# Substitutions in a minibinder against a bacterial GIY-YIG protein

The target was a bacterial GIY-YIG domain-containing protein.

Target sequence: MTGFVYILQSLKNKRYYIGSTSNISRRLEEHNAGESKYTNLTKPFDLVYFQKYDSLTKARQIEYKLKKLKSKIIIKKIIGEKYIKMDP

Starting binder: QKPEEDMSRPELINMLLDKSIRKGTPASNMLVRIASYKRNVEQDDSDAAKALRAKLDRVAAALQ

Structure prediction before any mutation:
């Protein structure tokens, strides 16, 4: 099953949020409608990047690695280069 | 409409754009999204990406 890694930017505070999902359109609607407790206070969000993977497992592994790095520099590099170079 | 797993990147972005329009997304948020969507397909030479970039330009012009 296909998975996506995505990067959101809050239009309120400009912070970046990383996630993964099997349904990108539904997940974006959930974040912007305030249905996520983590992101409710900083909606609305803009989708600044996403990348498709051939499984949700791979997408979740990439999400975990990106969150572990906690690096705005790496996030901005991905947005500028249009590619997440790391392997699951 | 086909499932997201079968969509190309320009098709996915076009779907997201259409949903934002249908929801009546405020113009200022739409302009930010359009800029982001343009960056997401800027080096894609497919016919679908070319059509999407033209559509993004048209929507942005209508909002300004």

Every structure and binding outcome described here came from prediction, and none was measured.

## The first helix, beside target Ser25 and Glu29

The first variant carried Lys23Ala, removing a lysine in the binder's first helix that only grazed target Glu29. The substitution was predicted to be neutral, so the starting design remained the running best. The alanine could not be placed reliably, but the result suggested that the lysine's marginal contact had contributed little.

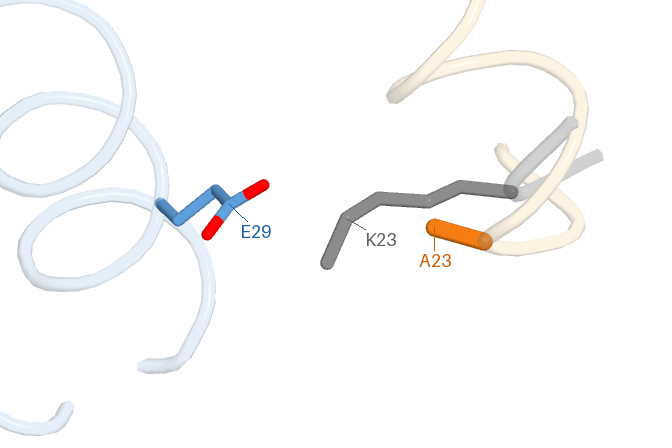
Lys23Ala near target Glu29, with the old side chain in gray, the new one in orange and target residues in blue. Each close-up shows one of several predicted models, with close polar atoms joined by dashes; some don't hold up in repeat predictions, and the text doesn't count them.

Met15Ala shortened another side chain on that helix, one that brushed target Ser25. Predicted binding stayed about the same, and the methionine was kept. Ala15 had no consistent contact with the target, while binder Leu12 picked up packing against target Ile24. The methionine was probably too peripheral to matter much.

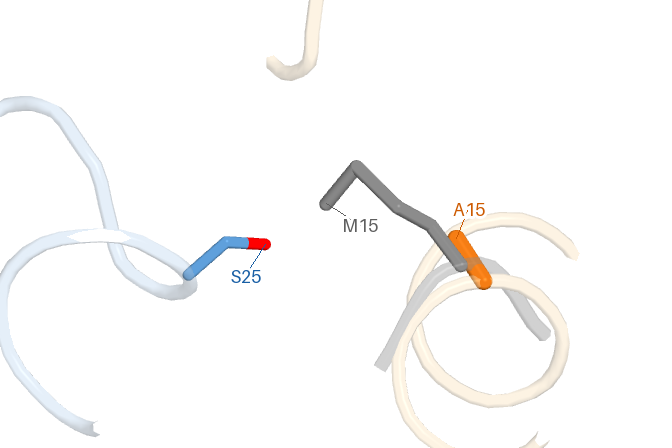
Met15Ala, shown with target Ser25.

## The second helix and the loop after it

Ser36Val replaced a serine in the binder's second helix that hydrogen-bonded to target Asp46. This variant was predicted to bind more weakly and was set aside. The valine's placement was uncertain, so any explanation is tentative. Its side chain cannot donate a hydrogen bond, and its branching close to the backbone may have suited neither the helix nor the nearby carboxylate.

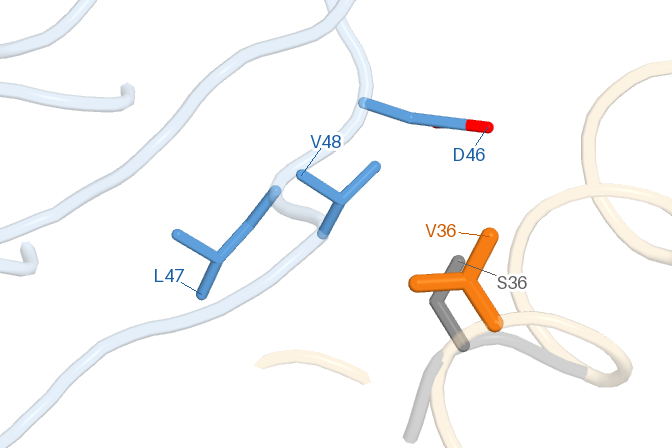
Ser36Val, with target Asp46, Leu47 and Val48.

Ser36His exchanged the same serine, with its bond to target Asp46, for a polar ring. No real change in affinity was expected, and Ser36 stayed. The histidine lay against target Asp46 and Val48 without the hydrogen bond. The site evidently had room for a larger residue, and the added packing may have made up for the missing bond.

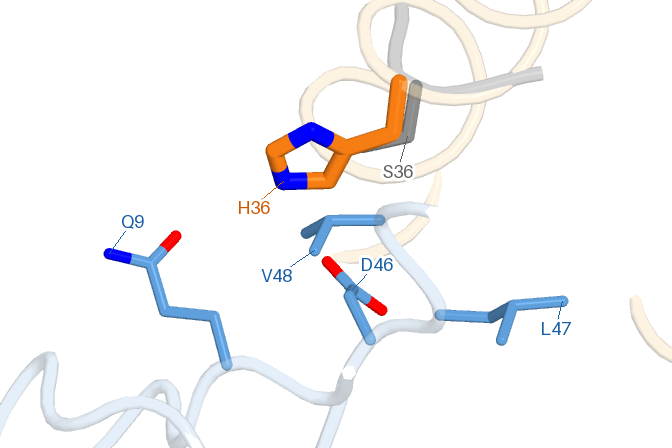
Ser36His, with target Gln9, Asp46, Leu47 and Val48.

One helical turn earlier, Arg33Tyr replaced an arginine that made only glancing contact with target Asn32, Phe45 and Asp46. The substitution was expected to enhance affinity, and it entered the running best. Tyr33 rested against target Asn32, and binder Met15 settled onto target Ser25. A fairly rigid ring plausibly offered a better packing surface than a long, mobile arginine, with less freedom to lose on binding.

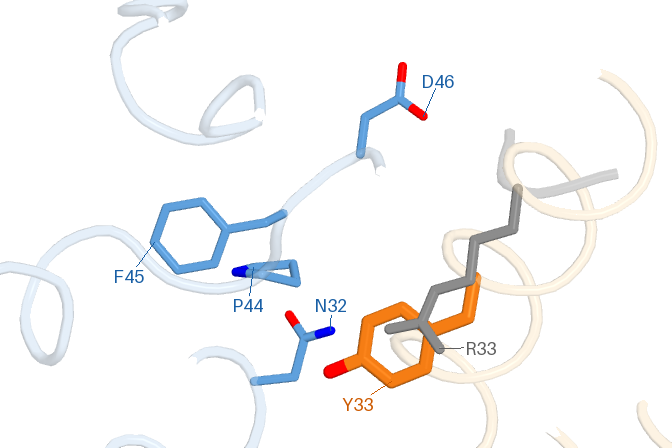
Arg33Tyr among target Asn32, Pro44, Phe45 and Asp46.

Gln43Asp put a negative charge in the loop after the second helix, where the glutamine had no lasting contact with the target. It was predicted to be beneficial and was carried forward with Tyr33. Asp43 just reached target Lys82, so charge attraction was a likely contributor despite the faint contact. Elsewhere, binder Asn29 took over from Val32 in packing against target Leu11, and binder Asn40 regained a hydrogen bond to the backbone of target Val48.

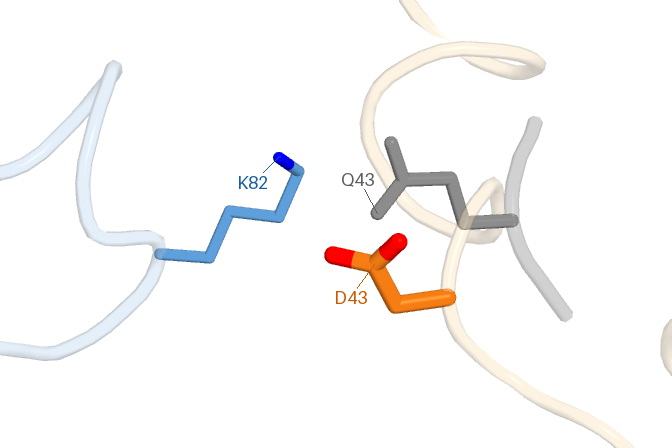
Gln43Asp, shown with target Lys82.

Asn40Met swapped that asparagine in the second helix, bonded to the backbone of target Val48, for a flexible hydrophobic residue. The variant was predicted to bind far more tightly and became the running best. Met40 lay across target Val48, Tyr49 and Phe50, and covering these largely nonpolar residues probably repaid the lost hydrogen bond with plenty to spare. Binder Arg39 also gained packing against target Ile79 and binder Glu5 a hydrogen bond to target Thr2, while binder Lys19 lost one to target Ser25.

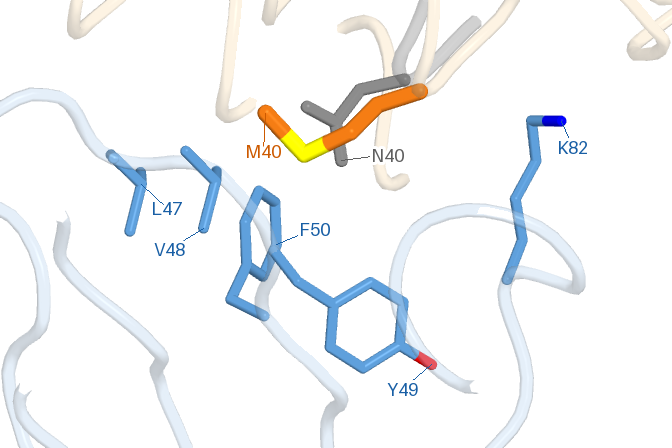
Asn40Met, with target Leu47, Val48, Tyr49, Phe50 and Lys82.

## Around target Phe50 and behind the contact face

In the binder's first helix, Arg9Met removed an arginine that both leaned on target Phe50 and hydrogen-bonded to its backbone. This was expected to reduce affinity, and Arg9 was retained. Methionine preserved the packing against Phe50 but not the bond, the likeliest cause of the decline. New contacts from binder Met15 to target Ser25 and from binder Tyr33 to target Phe45 did not compensate. Trading a polar contact for methionine thus had opposite effects at positions 9 and 40, along the same target strand.

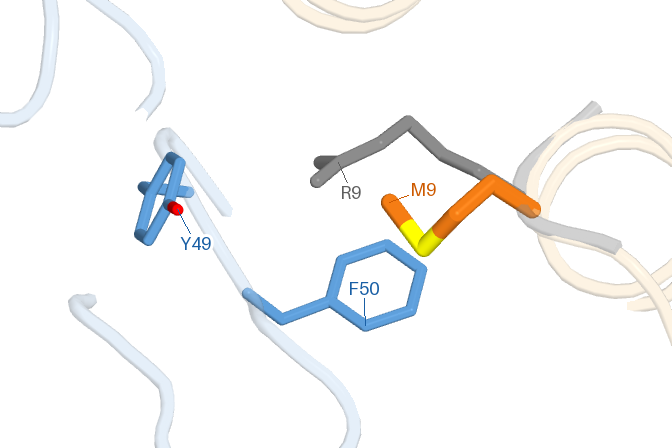
Arg9Met beside target Tyr49 and Phe50.

Tyr37Leu altered a residue in the second helix that had no persistent target contact. The substitution was predicted to be strongly deleterious and was dropped. Leu37 did not engage the target either, but binder Tyr33 lost the contacts it had by then acquired: a hydrogen bond to the backbone of target Phe45 and packing against target Asp46. Binder Leu16 meanwhile gained contact with target Leu28. Tyr37 may have braced Tyr33, a turn away, or supported the binder's fold, shaping the interface indirectly.

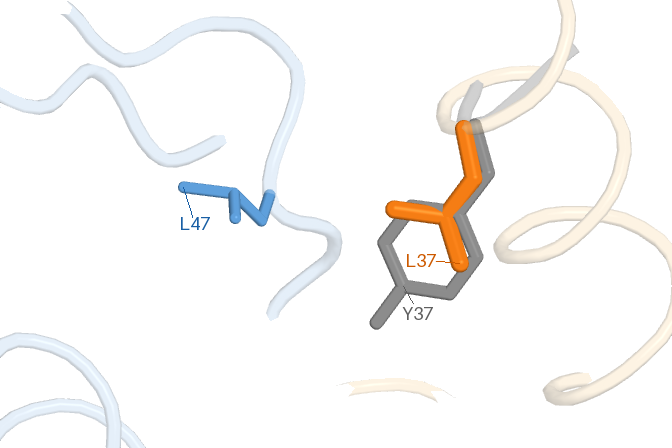
Tyr37Leu, shown with target Leu47.

Met30Leu changed another residue of the second helix that lacked a stable contact with the target. The variant was predicted to bind about as well as the running best and was not adopted. Leu30 likewise stayed off the target. Binder Lys23 packed against target Glu29 and formed a salt bridge with it, to no evident benefit, which agreed with the earlier tolerance of alanine at position 23.

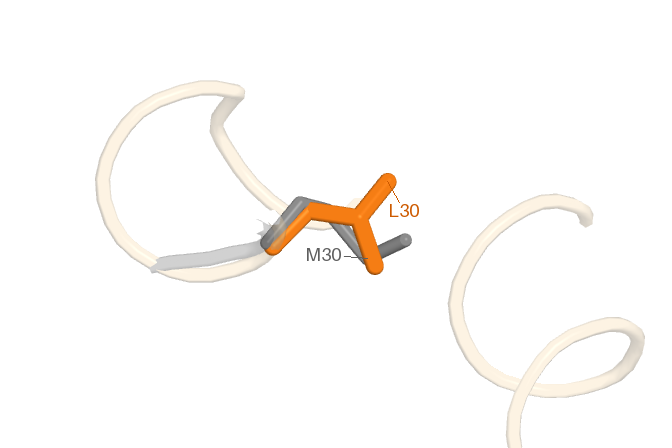
Met30Leu, with no target residue near enough to be drawn.

Leu12Phe enlarged a leucine in the first helix that sat against target Phe4 and Phe50. Weaker binding was predicted, so the leucine stayed. The new ring touched target Ile24 and Phe50 but not Phe4. Binder Glu4 also came away from target Phe4, binder Met7 lost its backbone hydrogen bond to target Lys52, and binder Leu16 moved from target Ser25 to Leu28. Although binder Val32 and Tyr33 gained contact with target Leu11, the extra bulk seemed to have unsettled a close fit.

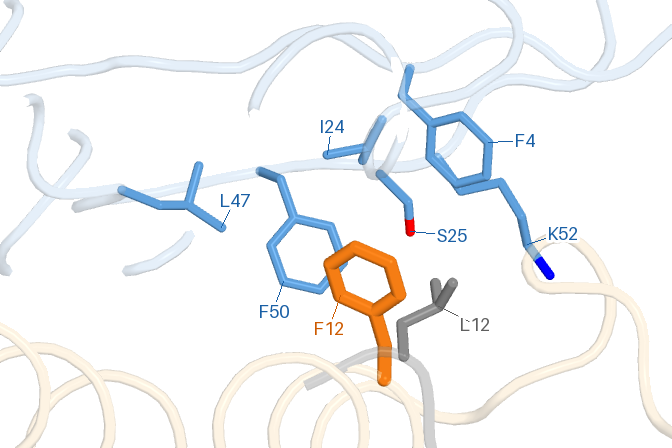
Leu12Phe among target Phe4, Ile24, Ser25, Leu47, Phe50 and Lys52.

## The rim, at target Thr2, Ser25 and Leu11

Glu5Gln removed a charge from the binder's N-terminal loop. The glutamate touched and hydrogen-bonded to target Thr2, and its backbone bonded to target Lys52. The change was predicted to be neutral and was not kept. Glutamine preserved the packing and the backbone bond but lost the bond to Thr2, which therefore appeared dispensable. Binder Glu4 slipped off target Phe4, while binder Leu16 reached target Leu28.

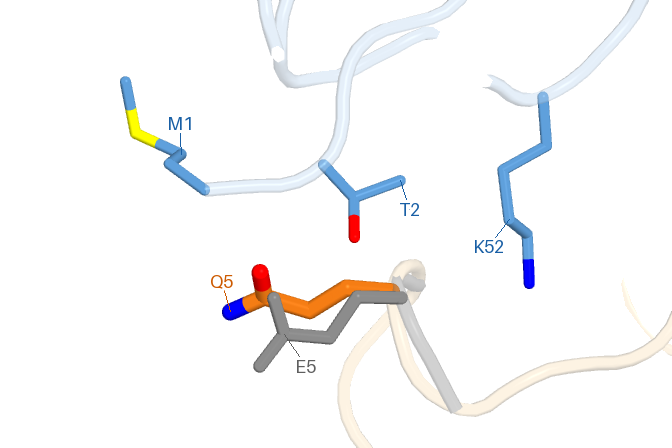
Glu5Gln, with target Met1, Thr2 and Lys52.

Met15Asn placed a small polar residue where the binder's methionine again only skimmed target Ser25. Expected affinity was essentially unchanged, and the running best stood. Asn15 found no regular partner, and binder Lys19 stopped packing against target Ser25. Together with the alanine variant, this suggested that the interface asked little of position 15.

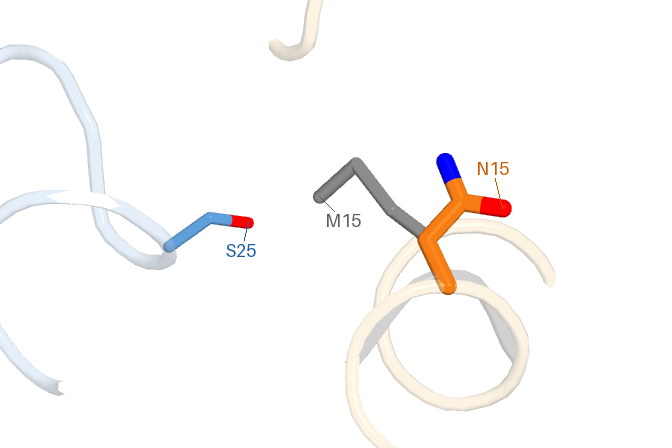
Met15Asn, shown with target Ser25.

Early in the second helix, Asn29His replaced an asparagine that rested on target Leu11. This variant was predicted to bind much as before, and Asn29 remained. The histidine spanned target Leu11 and Pro44, and binder Leu16 again met target Leu28. The added contact brought no clear gain, perhaps because it buried little surface on these target loops.

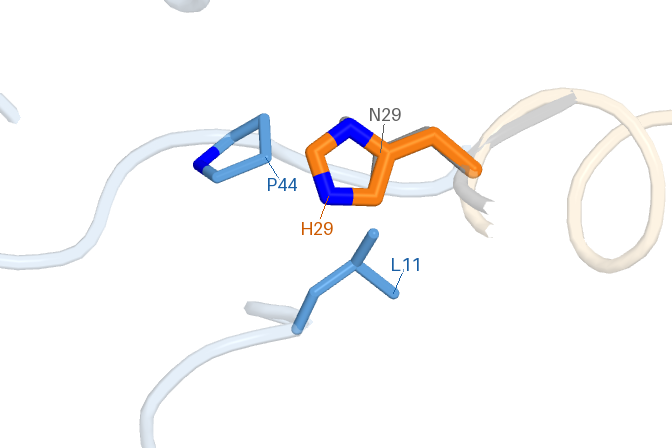
Asn29His beside target Leu11 and Pro44.

## Along the target strand from Phe45 to Phe50

Met40Phe put an aromatic ring where the binder's methionine covered target Val48, Tyr49 and Phe50. It was expected to reduce affinity and was not carried forward. Phe40 kept those partners and added target Leu47, and binder Tyr33 gained packing against target Phe45. Binder Arg39, however, left target Ile79, and its backbone bonded to target Lys82. A rigid ring probably adapted to this surface less well than methionine, even though it touched more of it.

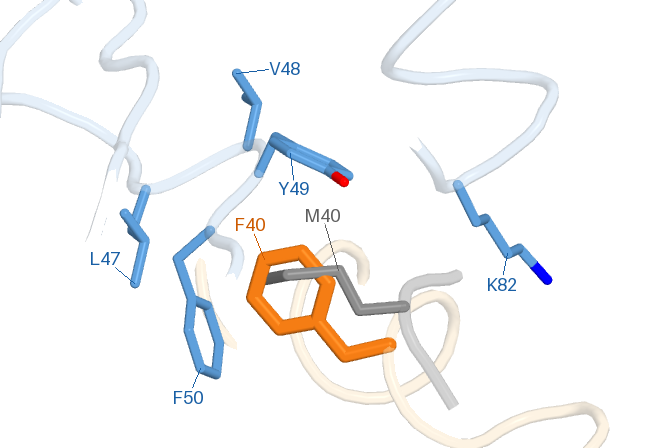
Met40Phe, with target Leu47, Val48, Tyr49, Phe50 and Lys82.

Met40Trp set a still larger ring in place of the methionine on target Val48, Tyr49 and Phe50. The variant was predicted to bind far more weakly, leaving Met40 in place. Tryptophan touched the same residues, binder Arg39 formed hydrogen bonds with target Ile79 and Lys82, and binder Glu4 lost contact with target Phe4. These contacts alone did not explain so large a drop, though the trend from methionine through phenylalanine to tryptophan pointed to a limit on bulk.

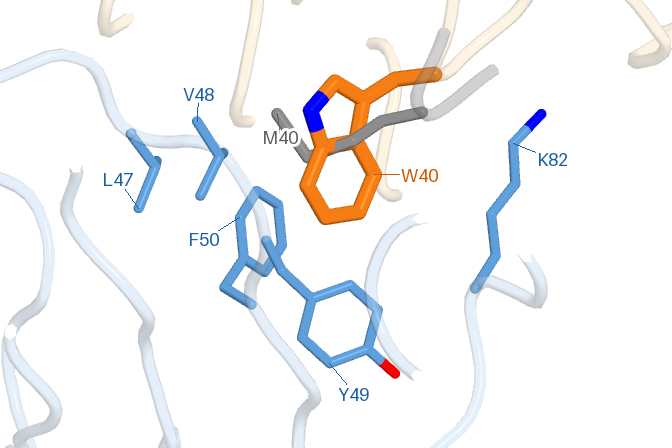
Met40Trp, with target Leu47 through Phe50 and Lys82.

Tyr33Asn removed the binder ring that lay against target Asp46 and hydrogen-bonded to the backbone of target Phe45. The substitution was predicted to be deleterious, and the tyrosine was kept. Asn33 made only tenuous contact with target Phe45, Asp46 and Leu47. Further off, binder Glu5 lost its bond to target Thr2 and binder Leu16 gained contact with target Leu28. Since both the long arginine and the short asparagine trailed tyrosine, its shape and polar tip probably mattered more than reach alone.

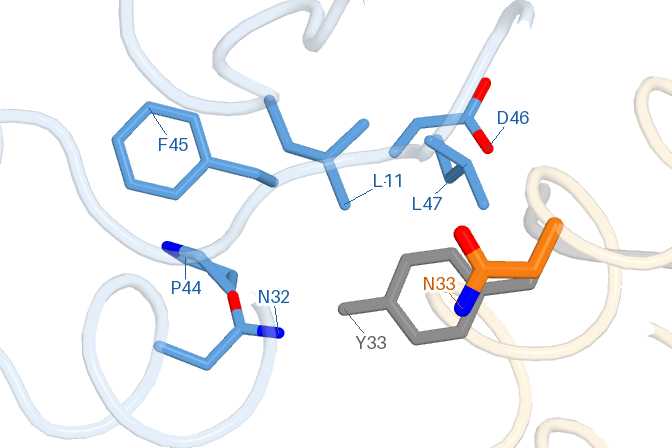
Tyr33Asn among target Leu11, Asn32, Pro44, Phe45, Asp46 and Leu47.

## The target surface from Asn23 to Glu29

Glu4Phe replaced a glutamate in the binder's N-terminal loop. It had packed against target Phe4 and Asn23 and hydrogen-bonded to the backbone of target Ile24 and Ser25, as well as to the Ser25 side chain. The predicted effect was neutral, so Glu4 stayed. The new ring kept the packing and lost those bonds, while its backbone bonded to target Lys52. Binder Glu5 left target Thr2, but binder Lys19 bonded to target Ser25 and binder Leu16 met target Leu28. The gains may have roughly balanced the losses.

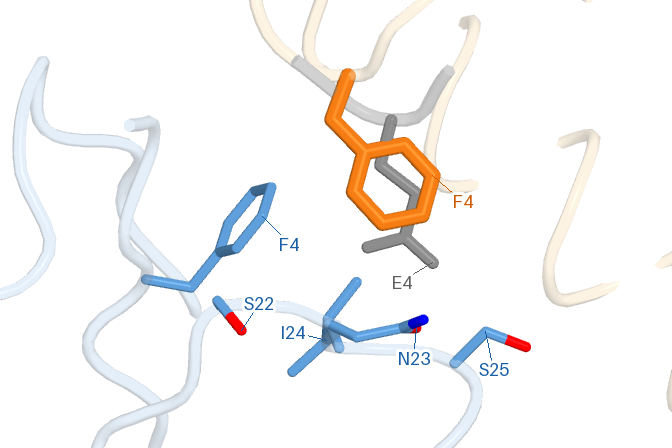
Binder Glu4Phe, with target Phe4, Ser22, Asn23, Ile24 and Ser25.

Lys19Arg changed a lysine in the first helix that touched target Ser25 and formed a salt bridge with target Glu29. Affinity was expected to stay level, and the running best was unchanged. Arginine reproduced both interactions, suggesting that either long, positively charged side chain could serve here.

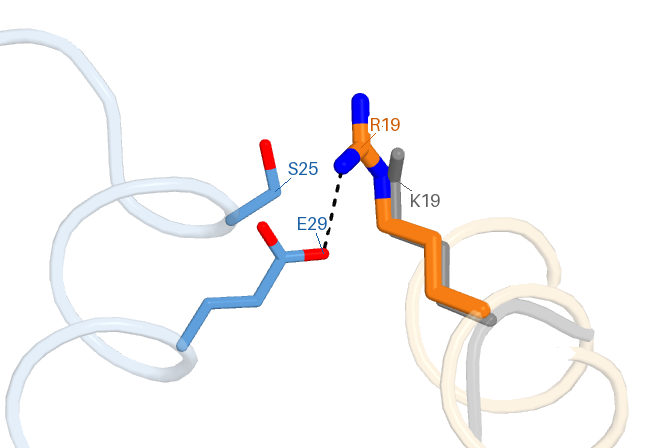
Lys19Arg beside target Ser25 and Glu29.

## The interface as a whole

The best design overall combined Arg33Tyr, Asn40Met and Gln43Asp, and it was predicted to bind far more tightly than the start. In its confidently modelled interface, binder Glu42 and Asp43 both formed salt bridges with target Lys82.

Final binder: QKPEEDMSRPELINMLLDKSIRKGTPASNMLVYIASYKRMVEDDDSDAAKALRAKLDRVAAALQ

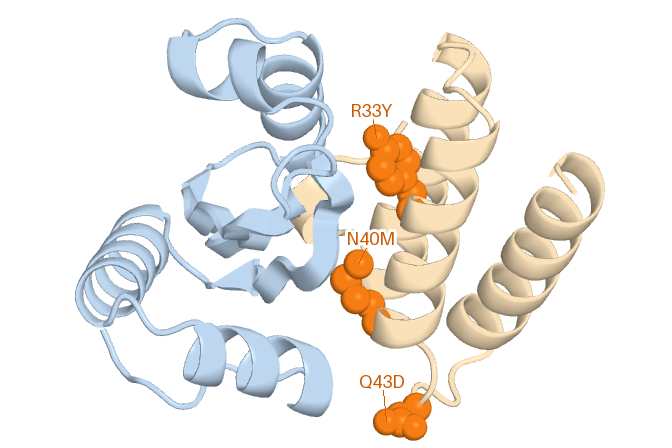
The final complex, with the target in pale blue, the binder in pale orange and the side chains that differ from the start as orange spheres.

The predictions favored a binder that covered the target strand from Phe45 to Phe50 with well-fitted nonpolar side chains and hydrogen bonds. Medium-sized hydrophobic residues suited the area around target Phe50: methionine at binder position 40 and leucine at 12, alongside the untested Ile13. Binder Arg9 and Tyr33 each combined packing with a bond to the strand's backbone, and Tyr37 appeared to give indirect support. Serine or histidine at binder position 36 suited target Asp46, and aspartate at 43 complemented target Lys82.

Binder positions 4, 5, 15, 19, 23, 29 and 30 tolerated the substitutions tried without clear gain. The changes to avoid, according to the predictions, were aromatic bulk at 12 or 40, valine at 36, methionine in place of Arg9, and the smaller side chains tried in place of Tyr33 and Tyr37.